Scientist: The target is a HigA family addiction module antidote protein: MQMCDVDIMFIHPGEDLAEHLEELGISHAQFAEVLGVTPYRVSQIMDRRAPVTAEMALRIGRAFGQSAELWMNLQQMYDLEVARATVDVSAIEPLYEPLPDDWEPPMESEEDAKRRDASPVQDLAAIGETTRV

The starting nanobody, numbered sequentially along its chain, is: QVQLQESGGGLVQPGGSLRLSCAASGSDISNHLMGWYRQVPGKERELVATITKKGKTNFADSARGRFTISRGNAKNTVYLQMNNLKPEDTAVYYCWSLDLTYSGGLTWGQGTQVTVSS

All structures and binding outcomes here are predictions, untested by experiment.

The first step is Tyr102Ser in CDR3. The tyrosine rests against the target's Gly65 and Gln66, and its backbone hydrogen-bonds to Ser67. What happens?

Colleague: The ranking is essentially unchanged, so the starting design remains the parent. Serine loses the packing but keeps the backbone bonds, suggesting the ring adds little here.

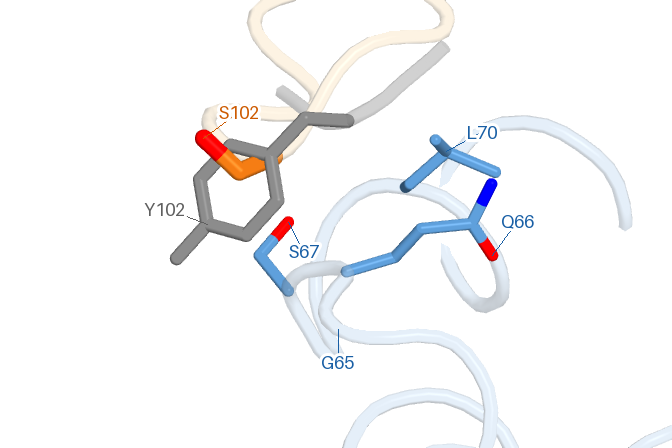
Tyr102Ser near target Gly65, Gln66 and Ser67, with the old side chain gray, the new one orange and target residues blue. Dashes in these pictures mark polar contacts in a single prediction; the text follows the consensus of the predictions, so the two can differ.

Scientist: What about Lys53Arg, Leu100Tyr and Tyr102Glu together? Lys53, in CDR2, has no stable contact. Leu100 touches the target's Leu74 and bonds to Gln66 through its backbone.

Colleague: This ranks far higher and becomes the parent. Arg53 forms salt bridges with the target's Asp16 and Glu23. Tyr100 hydrogen-bonds to Asp16 and packs against it, His20 and Leu70. Glu102 lies against target Gly65 and Gln66, bonding backbone to backbone with Gly65, while the binder's Thr101 pairs with Ser67. All three may contribute.

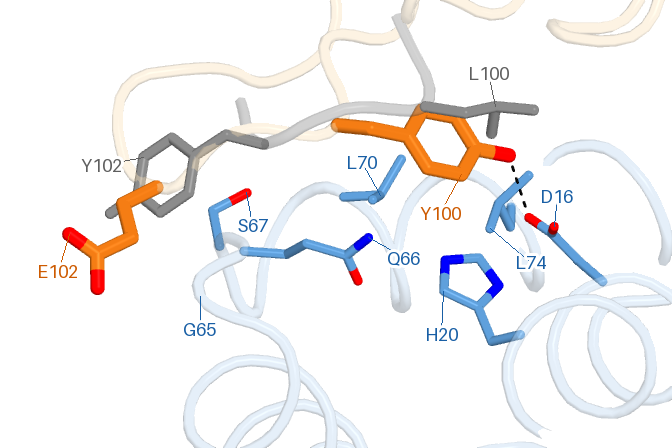
Leu100Tyr and Tyr102Glu with target Asp16, His20, Gly65, Gln66 and Leu70.

Scientist: Next come Phe59Leu, Tyr100Asp and Gly104Leu. Phe59 grazes the target's Met9, Tyr100 sits against Asp16, His20 and Leu70, and Gly104's backbone bonds to Ser67.

Colleague: They are expected to reduce affinity sharply and are dropped. The binder shifts, and all three new residues only brush the target. Replacing a ring with a negative charge near target Asp16 is a plausible cause, though the changes aren't separated.

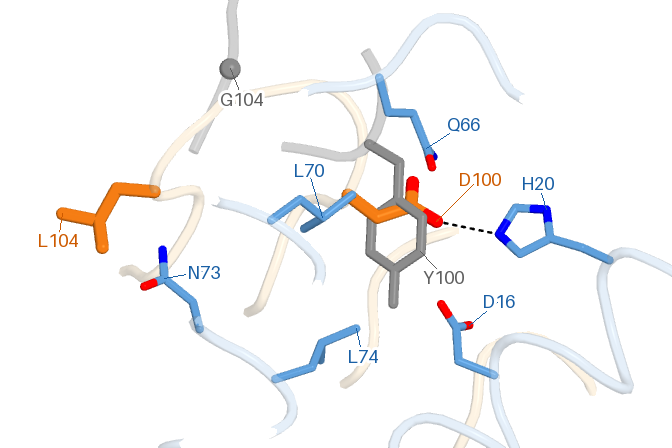
Tyr100Asp and Gly104Leu near target Asp16, His20, Leu70 and Asn73.

Scientist: And Lys54Glu, Thr101Phe and Leu106Tyr? Lys54 has a salt bridge to the target's Glu23, Thr101 pairs with Ser67's backbone, and Leu106 skims Asn73.

Colleague: The variant ranks far lower, so the parent stays. No reliable binding arrangement emerges, leaving no contacts to interpret. Glu54 might repel the target's Glu23, but either added ring could also be responsible.

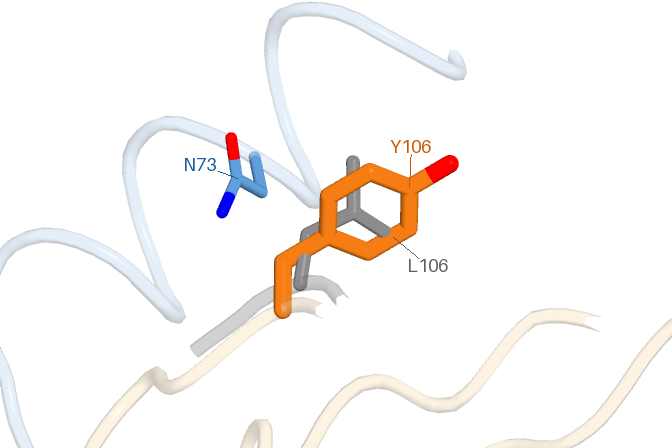
Leu106Tyr beside target Asn73, with the variant superimposed on the parent's pose.

Scientist: Suppose Arg53Lys is made alone, where arginine bridges the target's Asp16 and Glu23.

Colleague: Predicted affinity falls steeply, and arginine is kept. Lysine pairs only with Glu23, and the binder's Tyr100 loses contact with target His20. Arginine's broad guanidinium group can probably span two acids in a way that lysine's single amine cannot.

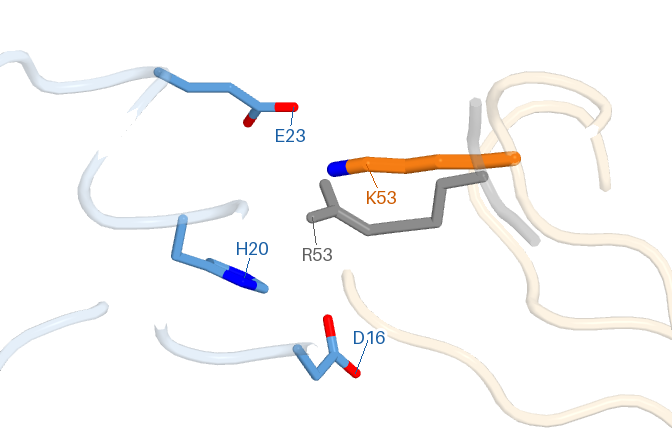
Arg53Lys with target Asp16, His20 and Glu23.

Scientist: How do Tyr100Leu, Thr101Ser and Glu102Tyr fare? The parent's residues there engage the target's Asp16, His20 and Leu70, and the stretch from Gly65 to Ser67.

Colleague: Much lower in rank, so none is retained. Leu100 still touches target Asp16 and Leu70, but loses His20 and the hydrogen bond to Asp16. The backbone pairing with Ser67 moves from binder position 101 to 102, as in the starting design. Arg53 apparently cannot sustain the gain with this loop.

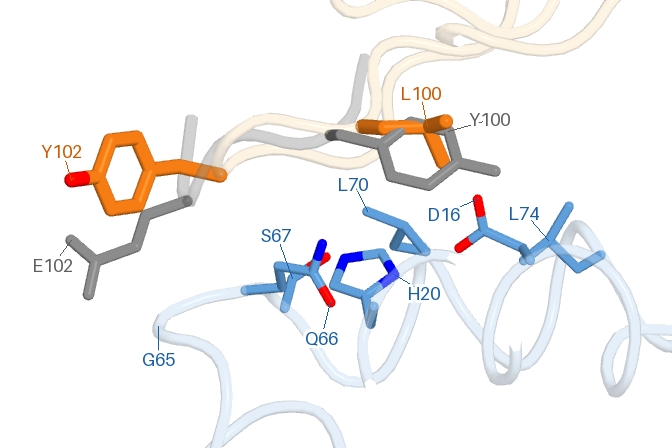
Tyr100Leu and Glu102Tyr near target Asp16, His20, Gly65, Ser67 and Leu70.

Scientist: Then take Glu102Leu by itself. The glutamate packs against the target's Gly65 and Gln66, with a backbone bond to Gly65.

Colleague: A large drop in affinity is expected, and Glu102 stays. Leucine merely brushes target Ser67, the pose moves, and the binder's Leu47 and Trp96 lose packing on Met9 and Phe10, respectively. Position 102 tolerated serine in the starting design, but in this loop glutamate may help hold the backbone in place.

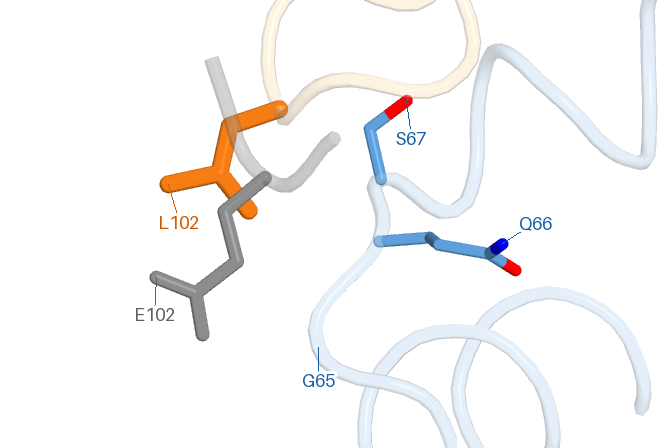
Glu102Leu beside target Gly65, Gln66 and Ser67.

Scientist: What of Ser103Gln? That serine makes no lasting contact with the target.

Colleague: It ranks lower and is set aside. Glutamine finds no partner either, and although the binder's Lys56 gains a salt bridge to target Glu15, the contacts don't explain the decline.

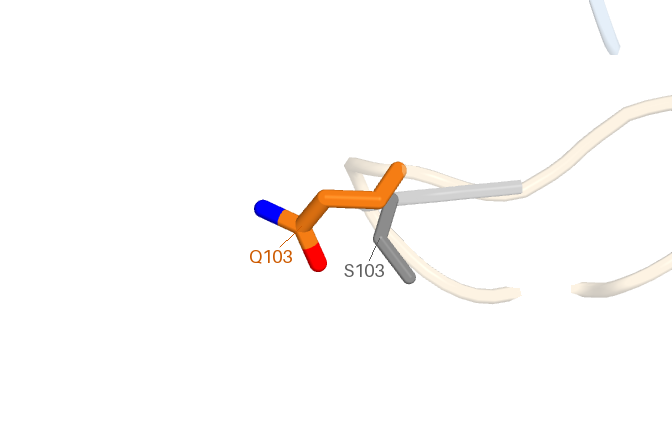
Ser103Gln, with no target residue near enough to show.

Scientist: Glu102Asp shortens the side chain lying against the target's Gly65 and Gln66, keeping its charge. How does that compare?

Colleague: It ranks well below the parent, which stands. Aspartate loses those contacts and only grazes target Ser67 as the binder repositions. Negative charge alone seems insufficient, so glutamate's length and shape probably matter too.

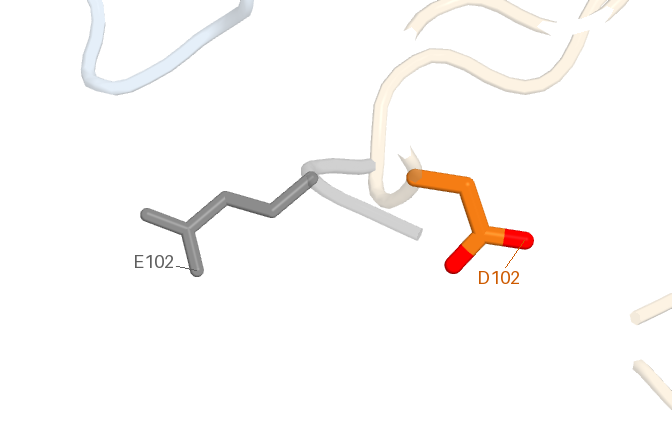
Glu102Asp, with the parent superimposed on the variant's pose and no target residue within range.

Scientist: Now Gly55Asp in CDR2, where the glycine has no persistent target contact.

Colleague: This is expected to enhance affinity, and it gives the new parent. Asp55 has no steady partner on the target, but nearby binder residues gain some: Thr50 hydrogen-bonds to Met9's backbone, Arg53 hydrogen-bonds to His20, and Lys56 forms a salt bridge with Glu15. Aspartate may act indirectly by settling the loop.

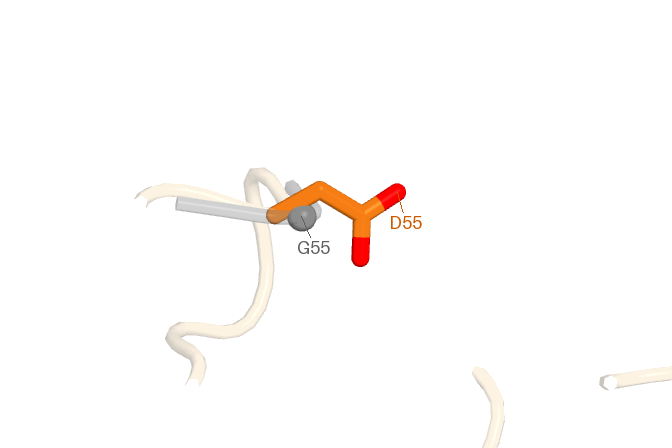
Gly55Asp, with no target residue close enough to draw.

Scientist: In this parent, Leu106 packs against the target's Asn73 and Met77. What does Leu106Ile do?

Colleague: It drops far down the ranking, so leucine remains. Isoleucine touches the same two residues, yet the pose shifts. The binder's Arg53 loses its bridge to target Asp16, and Thr101 loses its backbone bond to Ser67. Branching closer to the backbone may disturb how CDR3 sits.

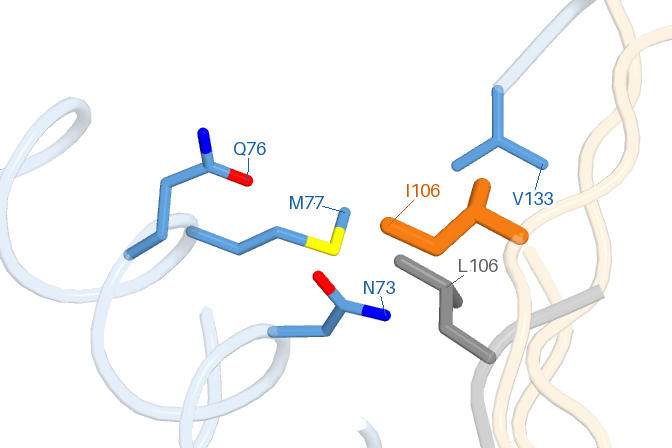
Leu106Ile among target Asn73, Gln76 and Met77.

Scientist: And Tyr100Leu alone? The tyrosine hydrogen-bonds to the target's Asp16 and packs against it, His20, Gln66 and Leu70.

Colleague: The model expects much weaker binding, and tyrosine is retained. Leucine keeps packing on target Asp16 and Leu70 and gains a backbone bond to Gln66, but loses His20 and the hydrogen bond to Asp16. The binder also shifts, with Leu33 and Trp96 leaving target Phe10. This site seems to suit a ring with a polar tip.

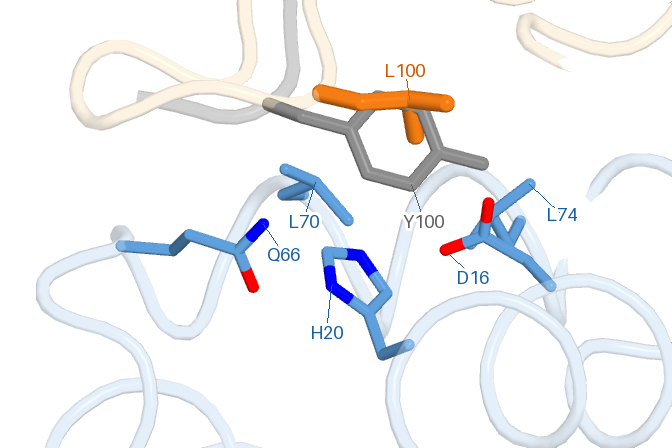
Tyr100Leu with target Asp16, His20, Gln66 and Leu70.

Scientist: What does Arg53Lys do with Asp55 present? Arginine now contacts the target's His20 as well as Asp16 and Glu23.

Colleague: Again it ranks far lower and is discarded. This time lysine holds no stable contact, and the binder's Lys56 loses its bridge to target Glu15. In both parents, arginine appears to offer more than its charge.

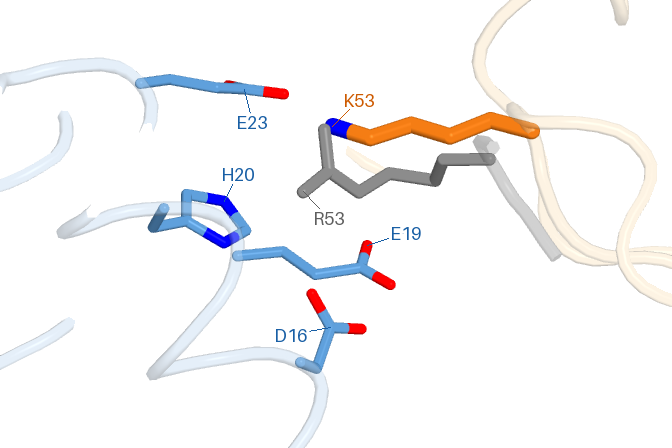
Arg53Lys near target Asp16, Glu19, His20 and Glu23.

Scientist: Consider Leu33Val in CDR1, where leucine leans on the target's Phe10.

Colleague: Predicted affinity stays about level, and the parent keeps leucine. Valine still packs against Phe10, so a smaller hydrophobic side chain seems adequate. An added salt bridge from the binder's Arg53 to target Glu19 brings no evident benefit.

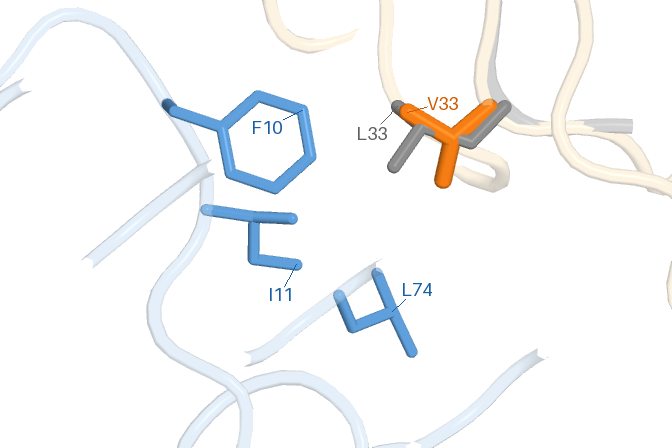
Leu33Val beside target Phe10, Ile11 and Leu74.

Scientist: How about Thr50Ile? The threonine hydrogen-bonds to the backbone of the target's Met9.

Colleague: The two rank about equally, so Thr50 stays. Isoleucine packs against target Met9 and Phe10, and the binder's Asn58 takes over the bond to Met9. Those gains may offset the lost hydrogen bond and the links that binder Lys56 and Thr101 lose to Glu15 and Ser67.

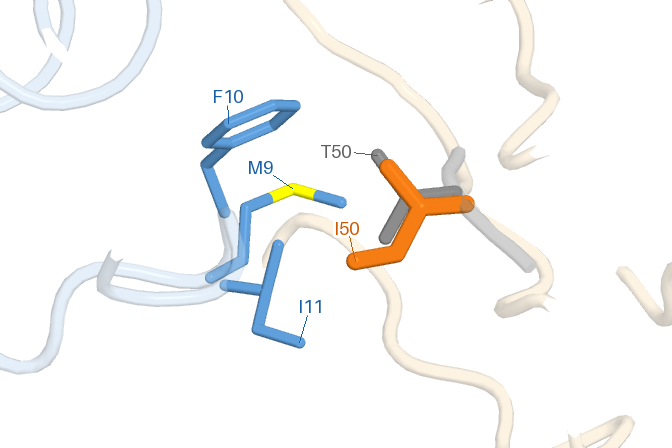
Thr50Ile with target Met9, Phe10 and Ile11.

Scientist: Take Thr52Leu, Phe59Met and Gly105Arg together. The old residues lightly touch the target's Ile11, Met9 and Asn73, respectively.

Colleague: The combination is expected to reduce affinity greatly and isn't adopted. Leu52 packs against target Ile11, while Met59 and Arg105 remain peripheral. The pose shifts, and the binder's Leu33, Thr50 and Lys56 lose their holds on Phe10, Met9 and Glu15. Added bulk could be the cause, but no single change can be blamed.

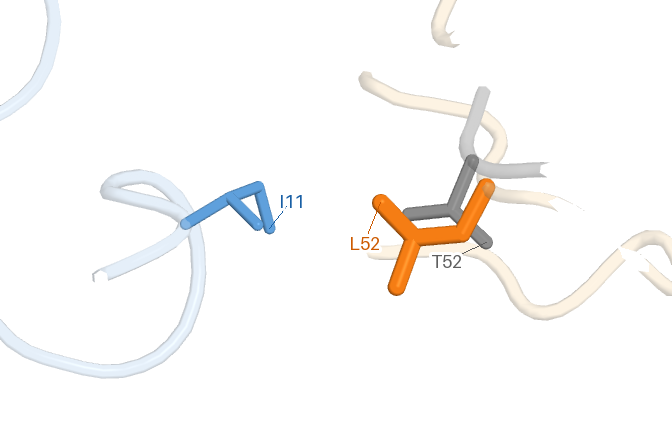
Thr52Leu beside target Ile11.

Scientist: Which design comes out best overall?

Colleague: The one carrying Lys53Arg, Gly55Asp, Leu100Tyr and Tyr102Glu, which ranks far above the start and has a confidently predicted interface: QVQLQESGGGLVQPGGSLRLSCAASGSDISNHLMGWYRQVPGKERELVATITRKDKTNFADSARGRFTISRGNAKNTVYLQMNNLKPEDTAVYYCWSLDYTESGGLTWGQGTQVTVSS

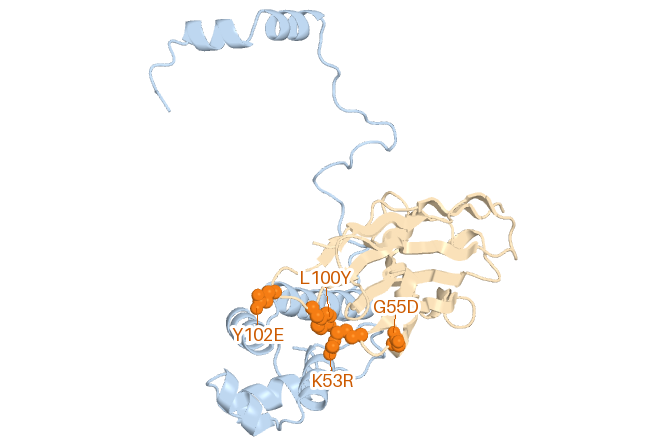
The final complex, with the target pale blue, the binder pale orange and the side chains that differ from the start as orange spheres.

Scientist: So what does this target want from a binder?

Colleague: The predictions favor positive CDR2 side chains facing the target's acidic helix: arginine specifically at 53 for Asp16, His20 and Glu23, alongside Lys54 for Glu23 and Lys56 for Glu15. Aspartate at binder position 55 seems to support them.

In CDR3, they favor tyrosine at 100 against target Asp16, His20 and Leu70, and glutamate at 102, in a loop whose backbone bonds to Gly65 and Ser67. The binder's Leu33, Tyr37, Leu47, Trp96, Leu98 and Leu106 cover a largely hydrophobic surface around target Met9, Phe10, Leu74 and Met77. Binder positions 33 and 50 tolerate valine and isoleucine, respectively.

The predictions argue against lysine at 53, leucine at 100, leucine or aspartate at 102, glutamine at 103 and isoleucine at 106. Even a substitution that keeps the charge or size can be costly in these loops.